# Mutating a nanobody against an ImmA/IrrE family metallo-endopeptidase

The target was an ImmA/IrrE family metallo-endopeptidase from Mogibacterium, possibly a single domain of it.

Target sequence: MTRYEKLLAEYEDRVSVYERPSLIDGFIIDDCILINTHLTESEKLCILAEELGHYETSVGDLTFLDSIPKLKQEYRARKWGIEKICPYSTIQTAISNGCSNVYELSEELDLSVNFLNEALRYYNFI

Starting nanobody, numbered sequentially rather than by an antibody scheme: QVQLVESGGGLVQPGGSLRLSCAASGSTSGLSLMGWYRQAPGEQRESVASMNDDGIPKYADSVKGRFTISRDNAKNTVALQMNSLKPEDTAVYYCHAIIDRRDDFDVYWGQGTQVTVSS

Structure prediction before any mutation:
Amino acid sequence: MTRYEKLLAEYEDRVSVYERPSLIDGFIIDDCILINTHLTESEKLCILAEELGHYETSVGDLTFLDSIPKLKQEYRARKWGIEKICPYSTIQTAISNGCSNVYELSEELDLSVNFLNEALRYYNFI
Amino acid sequence: QVQLVESGGGLVQPGGSLRLSCAASGSTSGLSLMGWYRQAPGEQRESVASMNDDGIPKYADSVKGRFTISRDNAKNTVALQMNSLKPEDTAVYYCHAIIDRRDDFDVYWGQGTQVTVSS
């Protein structure tokens, strides 16, 4: 099973995940997650982790608030997703194994370049 | 291209101290993280300590309280003060640096310096 499929299976009794053609990569409403079917497996994994971050860190009615509480919610969700699929020690180990740039990390960890750049900044590697 | 030059390794008795130093030279624009990994014979290379350009350190649990990392951003140097050394600290210690390339990064390694803790 791919990392994406394993994460789907972990949440199969809590969320409903749909893959459809879309102009955006993904979103969540309540317990329903939509993921753009045209993404690569590593991109789908990263998007799923972000949407699960919203699921795990949401305070229900905060979704009606304007930008200020929403920015905090986005940060909390992103933090959760990063820690879920890309723990700090995972990056340390990949570097010790010889990964020397984000593209080699992407291949080693099967995570998108964009997600990895966010994780690296979150953990203060960059 | 960035070159990292380590110094300060050697042989020391248990309980002793050593100070490692590393200087970065070359194309150091974007230098973000400097730090130390180590590798004992037959083991995987492991992180020991690191410090970002804001001076925020991180330590492996096995060295907390005994090792102190410091950094001079003006000279692009990092140092590791190793106190209360134990035989299990015996390893080749590698300086490493991470260069921020905007949408990417590069990792550089030093040649390694041997630290041996033995009576």
């Amino acid at each position: 099973m791919t990392r994406y499929e394993k994460l789907l299976a972990e949440y199969e009794d809590r969320v409903s995940v749909y893959e459809r053609p879309s102009l955006i990569d993904g979103f969540i409403i309540d317990d329903c997650i939509l993921i753009n079917t045209h993404l690569t497996e590593s991109e789908k994994l990263c998007i799923l982790a972000e949407e699960l971050g919203h699921y795990e860190t949401s305070v229900g009615d905060l979704t009606f608030l304007d930008s200020i509480p929403k920015l905090k919610q986005e940060y909390r969700a992103r933090k959760w997703g990063i820690e879920k699929i890309c723990p700090y020690s995972t990056i340390q180990t990949a570097i010790s194994n010889g990964c020397s740039n984000v593209y080699e990390l992407s291949e080693e960890l099967d995570l998108s370049v964009n997600f990895l750049n966010e994780a690296l900044r979150y953990y203060n590697f960059i | 291209q960035v070159q990292l030059v380590e110094s300060g390794g050697g042989l020391v008795q248990p309980g002793g101290s050593l100070r490692l130093s590393c200087a970065a030279s070359g194309s150091t624009s974007g230098l973000s993280l400097m730090g130390w990994y180590r590798q004992a014979p037959g083991e995987q290379r492991e992180s020991v300590a690191s410090m970002n350009d804001d001076g925020i350190p991180k330590y492996a649990d096995s060295v907390k309280g005994r090792f102190t990392i410091s950094r001079d951003n003006a000279k692009n140097t990092v140092a590791l003060q190793m106190n209360s050394l134990k035989p299990e600290d015996t390893a080749v210690y590698y300086c490493h640096a991470i260069i921020d390339r905007r949408d990417d990064f590069d990792v550089y390694w030093g040649q390694g310096t041997q630290v041996t803790v033995s009576s």

However plausible they seem, the structures and binding effects described here were computed, not measured.

## CDR3 and the target's terminal loop

For I98V, predicted binding deteriorated relative to the starting design, the first incumbent. The binder's Ile98, in CDR3, had rested against target Phe125, whereas the mutant could not be placed reliably on the target. Valine is one carbon shorter, which may have left it short of the aromatic ring.

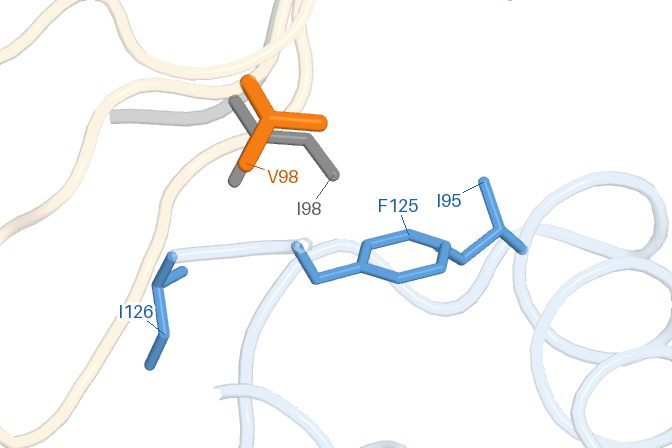
I98V near target Ile95, Phe125 and Ile126, with the old side chain gray, the new one orange and target residues blue. These views use one predicted model apiece and draw its polar contacts as dashes; some don't hold up in repeat predictions, and the text doesn't count them.

I98T pushed predicted binding downward, and its binding geometry was uncertain. Threonine is about the size of valine but carries a hydroxyl. Together, the two mutants suggested that target Phe125 favored a hydrophobic partner with the reach of isoleucine.

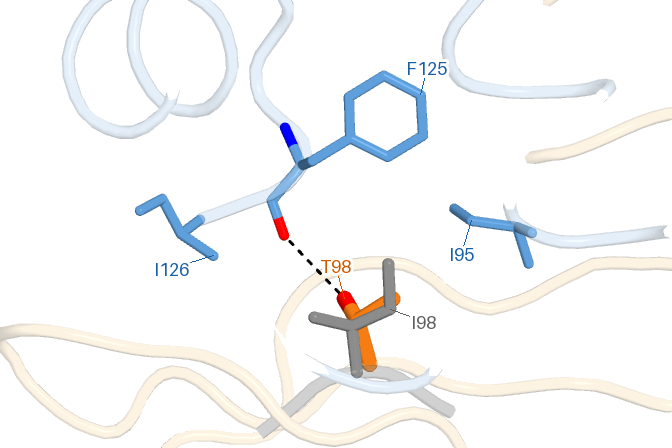
I98T beside target Ile95, Phe125 and Ile126.

## CDR2 and the middle of CDR3

With K58T+D103S, modelled binding suffered. The binder's Lys58, in CDR2, had lain against target Tyr88, and the backbone of its Asp103 had hydrogen-bonded to target Asn117. No dependable complex emerged. Threonine may have been too short for the tyrosine, but the two mutations could not be judged separately.

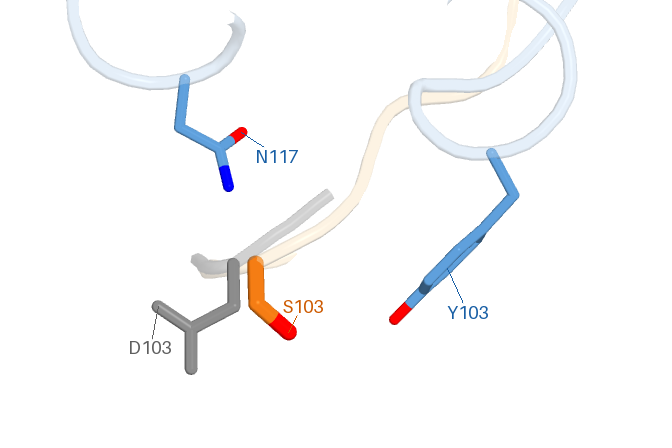
D103S near target Tyr103 and Asn117.

Given D103F+D104S, the binder was expected to hold the target less strongly. Its Asp104 had hydrogen-bonded to the backbone of target Val102 and touched both Val102 and Tyr103. The mutant's placement was unresolved, so either the shorter serine or the bulky phenylalanine next door could have been responsible.

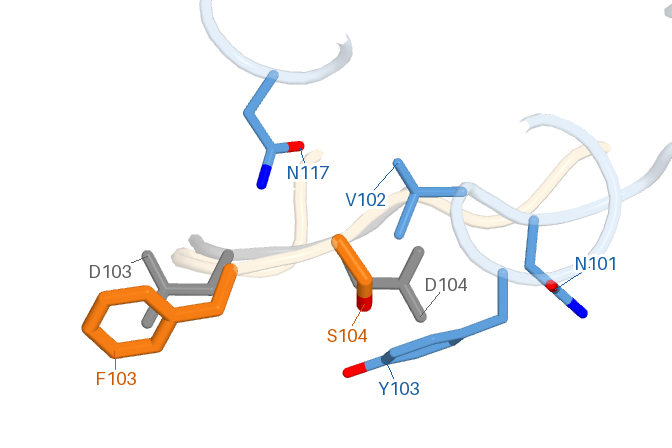
D103F and D104S with target Asn101, Val102, Tyr103 and Asn117.

The binder with D104N+D106A was predicted to be stronger and became the incumbent. Its Asn104, similar in shape to aspartate, kept the hydrogen bond and the packing against target Val102 and Tyr103. Binder position 106, which had grazed target Ser100 and Asn101, now grazed only Ser100. Shedding two negative charges may have eased burial of the loop, although neither mutation was tested alone.

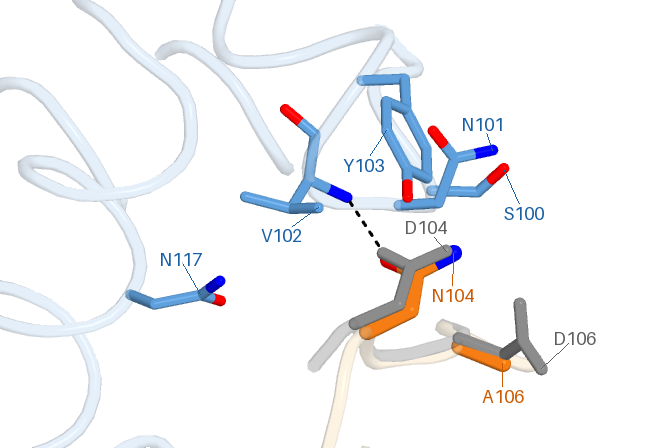
D104N and D106A with target Ser100, Asn101, Val102, Tyr103 and Asn117.

For P57A+N104S, computed binding fell below the incumbent's. Binder position 57, in CDR2, made no lasting target contact as either residue. The binder's Ser104 still touched target Val102 but lost the hydrogen bond and the contact with Tyr103, so its shorter reach was the likelier cause.

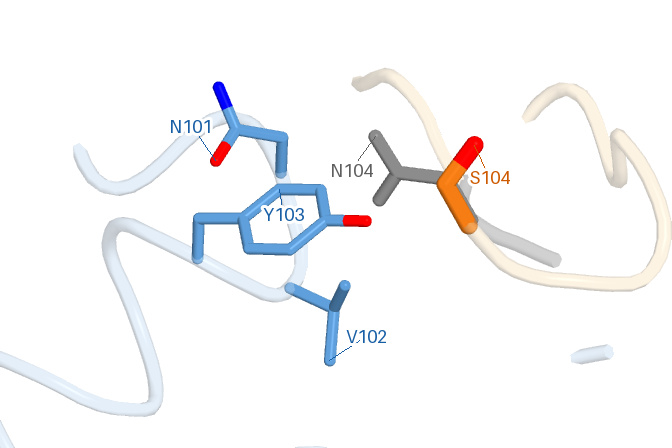
N104S beside target Asn101, Val102 and Tyr103.

## The hydrophobic patch and its borders

S32Y+F105E drove predicted binding sharply downward and left no credible arrangement of the complex. The binder's Ser32, in CDR1, had hydrogen-bonded to the backbone of target Phe125. Its Phe105 had nestled among target Ser100, Asn101, Val102, Leu105, Leu120 and Ile126. A carboxylate would probably be costly in this largely nonpolar patch, though the large tyrosine may also have interfered.

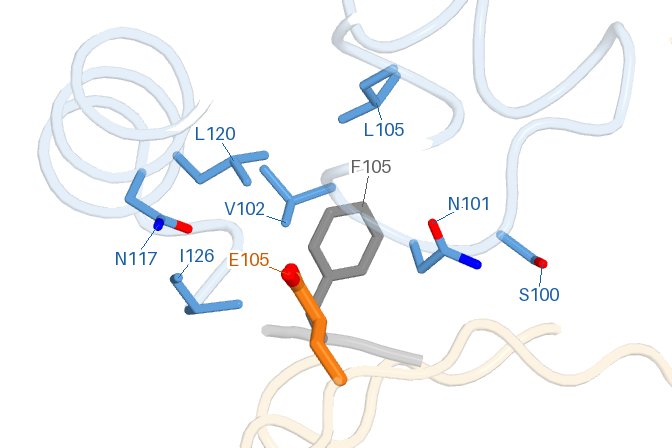
F105E, laid onto the earlier design's pose, with target Ser100, Asn101, Val102, Leu105, Asn117, Leu120 and Ile126.

With V107P, modelled binding suffered badly, and the mutant's position was uncertain. The binder's Val107, late in CDR3, had touched target Ile95 and Ser100 and formed a backbone-to-backbone hydrogen bond with the serine. Proline lacks an amide hydrogen and restricts the backbone, which this version of the binder may have been unable to accommodate.

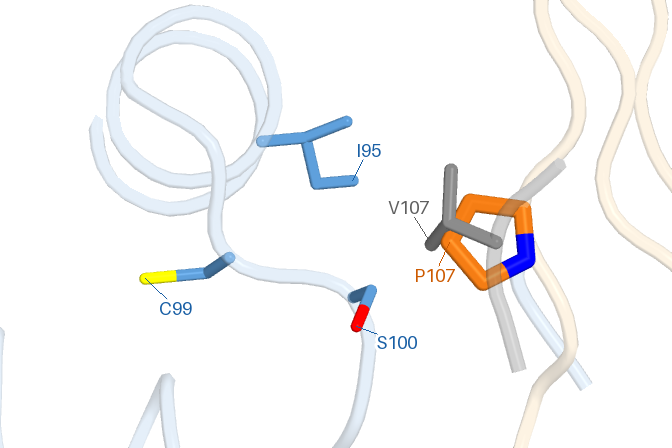
V107P beside target Ile95, Cys99 and Ser100.

Carrying D100E, the binder was expected to bind about as strongly, and the incumbent stayed. Aspartate and glutamate at this CDR3 position both formed a salt bridge with target Arg121 and leaned on target Ile126. The site apparently tolerated either length of acidic side chain.

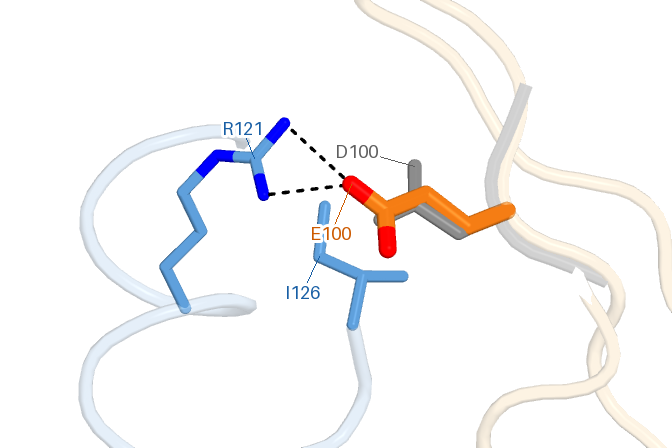
D100E with target Arg121 and Ile126.

## Positions across the three CDRs

The S29F mutant was comparable to the incumbent in predicted binding and was not kept. Neither side chain at this CDR1 position engaged the target consistently, so the added ring apparently had nothing to bind.

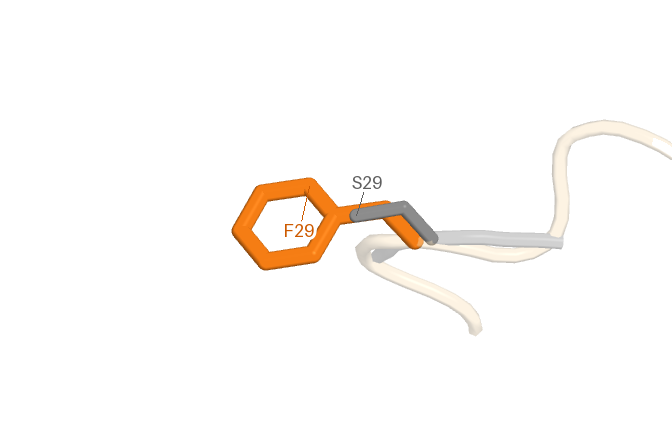
S29F, with no target residue close enough to draw.

For P57A+K58R+V107P, predicted binding improved, making this mutant the incumbent. The binder's Ala57 stayed clear of the target, and its Arg58 lay against target Tyr88 as lysine had. Its Pro107 still touched target Ser100 but gave up the backbone hydrogen bond and the contact with Ile95.

Elsewhere, binder Phe105 reached target Ile95, and framework Trp109 reached target Ser96. Three other contacts disappeared: the hydrogen bond from binder Tyr37 to the backbone of target Gln92, the salt bridge from binder Asp100 to target Arg121, and the packing of binder Asn104 on target Tyr103. Arginine's flat guanidinium group may have suited the tyrosine ring, but no single mutation could take the credit. Since V107P alone had fared badly, its effect appeared to depend on its companions.

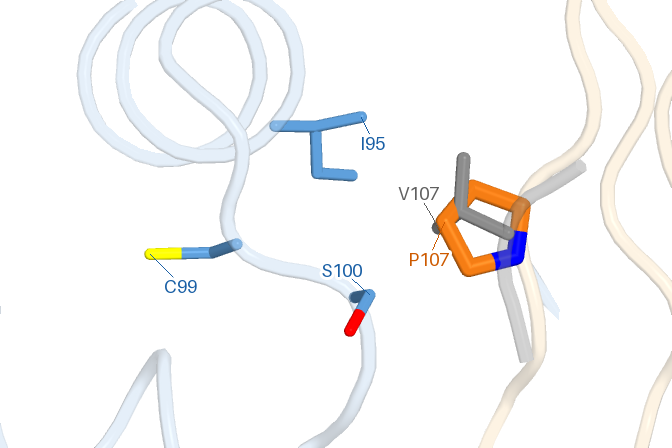
V107P with target Ile95, Cys99 and Ser100.

I98V+F105G pushed computed binding far downward, with no trustworthy model of the complex. Valine shortened the binder's side chain facing target Phe125, a change already unfavorable alone. Glycine removed the ring that had bridged target Ile95, Val102, Leu105 and Leu120, probably leaving a cavity as well.

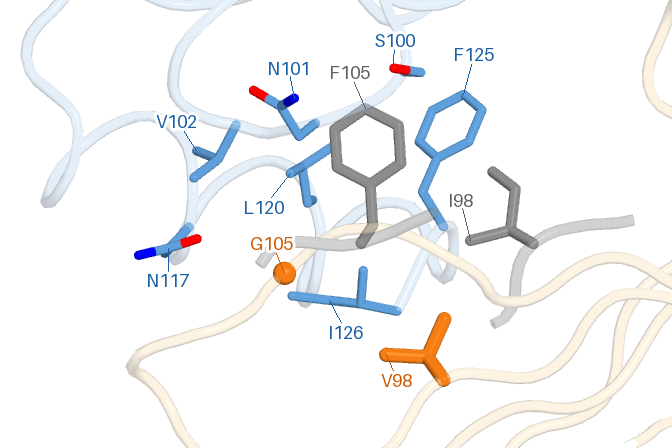
I98V and F105G with target Ser100, Asn101, Val102, Asn117, Leu120, Phe125 and Ile126.

With R101L, modelled binding improved, and the mutant became the incumbent. Neither residue at this CDR3 position held a contact with the target, yet the neighboring binder Asp100 regained its salt bridge to target Arg121. The benefit was presumably indirect: removing a positive charge may have freed the aspartate or reduced repulsion from the target's arginine.

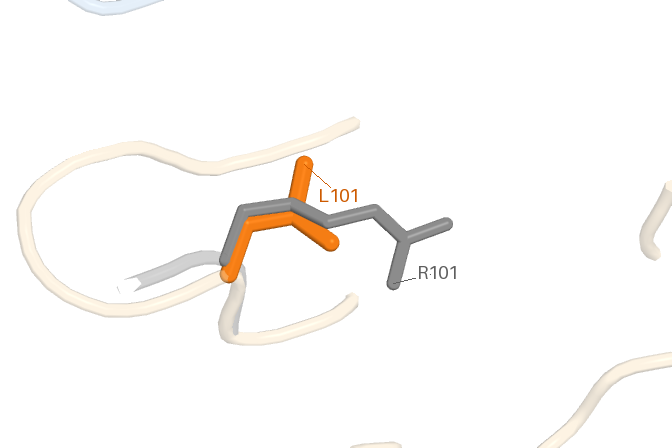
R101L, with no target residue near enough to draw.

## The Arg121 site and the adjoining surface

Once mutated by N52T+D100H+P107V, the binder was expected to bind far less strongly. Its Thr52, in CDR2, touched target Asn124 as asparagine had. Its His100 kept contact with target Ile126 but lost the salt bridge to Arg121.

Binder Val107 recovered the contact with target Ile95 and the backbone bond to Ser100. The binder's Tyr37 and Asn104 also regained their earlier contacts, while its Phe105 traded target Ile95 for Ile126 and its Trp109 left target Ser96. The lost charge pairing may have contributed, but an earlier incumbent had managed without that bridge, so the contacts did not fully explain the drop.

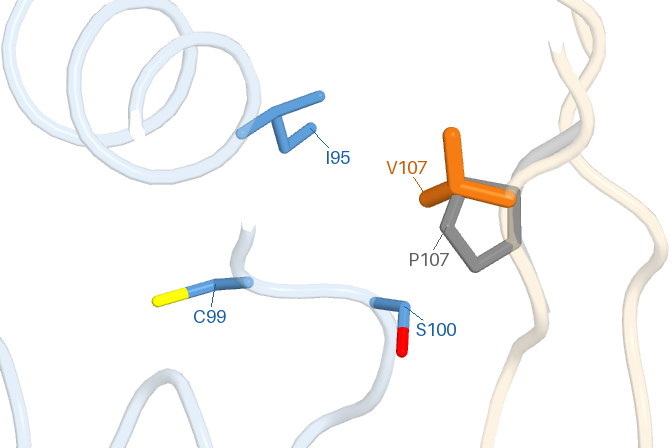
P107V beside target Ile95, Cys99 and Ser100.

The binder with D100E+N104L was predicted to be much weaker, and its placement was doubtful. Glutamate had been tolerated opposite target Arg121 in an earlier incumbent, so suspicion fell on leucine. Its side chain could not make the hydrogen bond that binder Asn104 had formed with the backbone of target Val102.

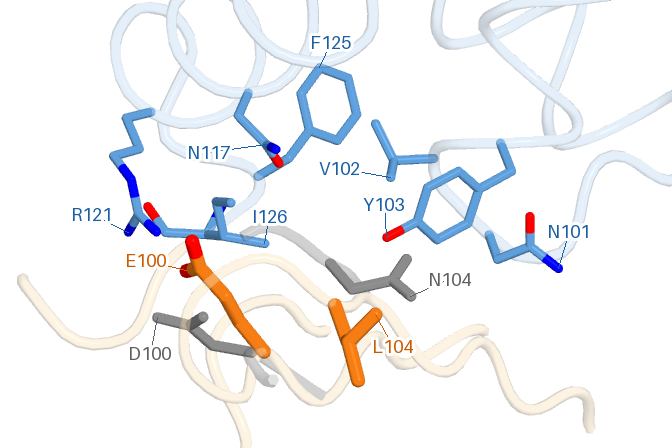
D100E and N104L, laid onto the earlier design's pose, with target Asn101, Val102, Tyr103, Asn117, Arg121, Phe125 and Ile126.

For I98K+R102K+F105Y, computed binding deteriorated greatly, and no convincing complex formed. The binder's Arg102 had only brushed target Arg121. The other mutations seemed likelier culprits, since one put a charge where isoleucine had met target Phe125 and the other added a hydroxyl to the ring in the hydrophobic patch.

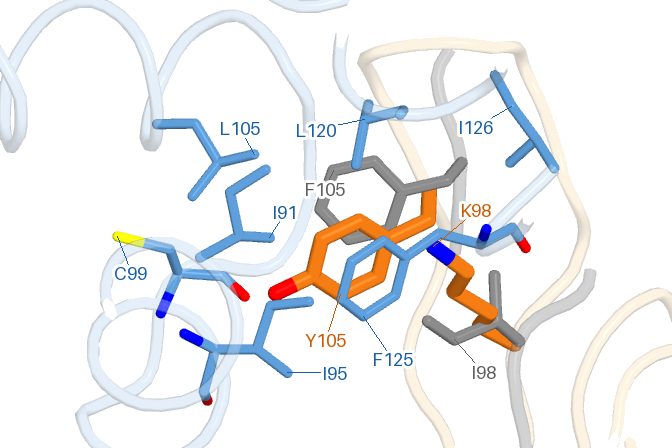
I98K and F105Y, laid onto the earlier design's pose, with target Ile91, Ile95, Cys99, Leu105, Leu120, Phe125 and Ile126.

D103I+F105V sent predicted binding steeply downward, leaving the geometry unsettled. By now the binder's Asp103 had a salt bridge to target Arg121 in addition to its backbone bond to target Asn117. Isoleucine could not supply that charge, and valine was probably too small to replace phenylalanine.

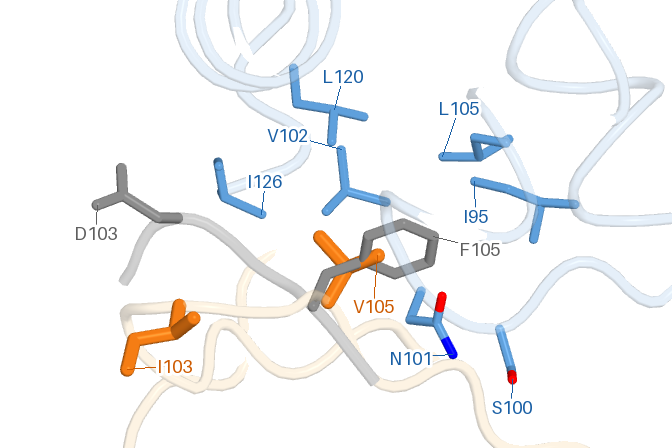
D103I and F105V with target Ile95, Ser100, Asn101, Val102, Leu105, Leu120 and Ile126.

With S50G+F105V, modelled binding suffered heavily, and the mutant could not be positioned with confidence. The binder's Ser50, in CDR2, had hydrogen-bonded to target Tyr88, and glycine has no side chain to do so. F105V had now appeared in two large losses with different partners, suggesting that hydrophobicity without sufficient size was not enough.

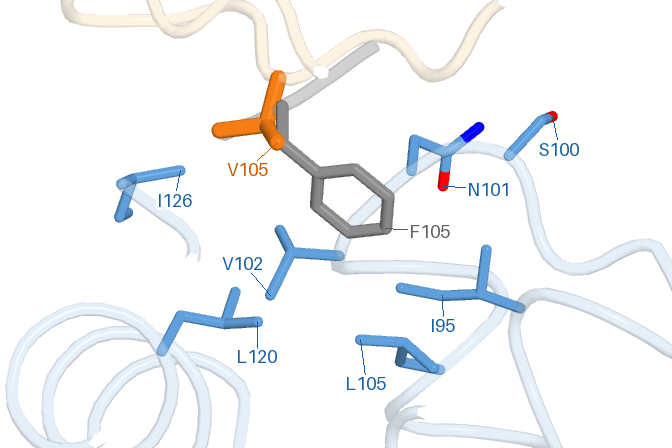
F105V, laid onto the earlier design's pose, with target Ile95, Ser100, Asn101, Val102, Leu105, Leu120 and Ile126.

## What the target favored

The best design carried P57A+K58R+R101L+D104N+D106A+V107P. It was predicted to bind far better than the starting nanobody, with moderate confidence in the modelled interface.

Final sequence: QVQLVESGGGLVQPGGSLRLSCAASGSTSGLSLMGWYRQAPGEQRESVASMNDDGIARYADSVKGRFTISRDNAKNTVALQMNSLKPEDTAVYYCHAIIDLRDNFAPYWGQGTQVTVSS

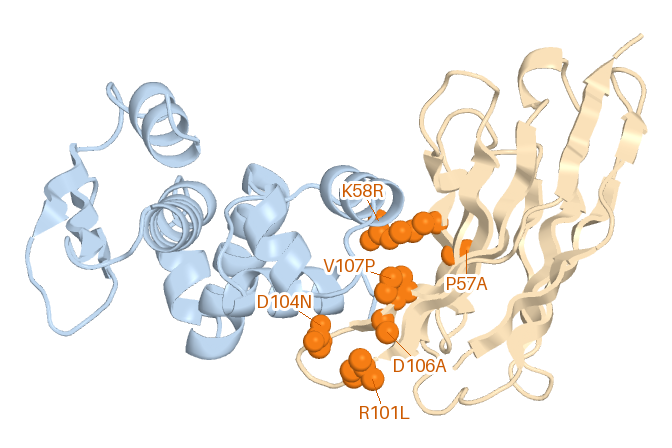
The final complex, with the target pale blue, the binder pale orange and side chains that differ from the start as orange spheres.

The predictions favored two hydrophobic anchors in CDR3: Phe105 against target Ile95, Val102, Leu105 and Leu120, and Ile98 against target Phe125. Smaller, polar or charged replacements accompanied losses at both, although Phe105 was never mutated alone. Beside them, the favored binder had Asn104 bonded to the backbone of target Val102, acidic residues at 100 and 103 facing target Arg121, and leucine rather than arginine at 101.

Around this core, binder Ser50 and Arg58 met target Tyr88, while binder Ser32 and Leu33 met target Phe125. Framework residues Tyr37, Arg45, Ser47 and Trp109 covered the target helix bearing Gln92, Ile95 and Ser96, though none was varied. The predictions argued against shrinking the anchors, removing the acids opposite target Arg121, or putting serine or leucine at binder position 104. They supported proline at binder position 107 only in the company of Ala57 and Arg58.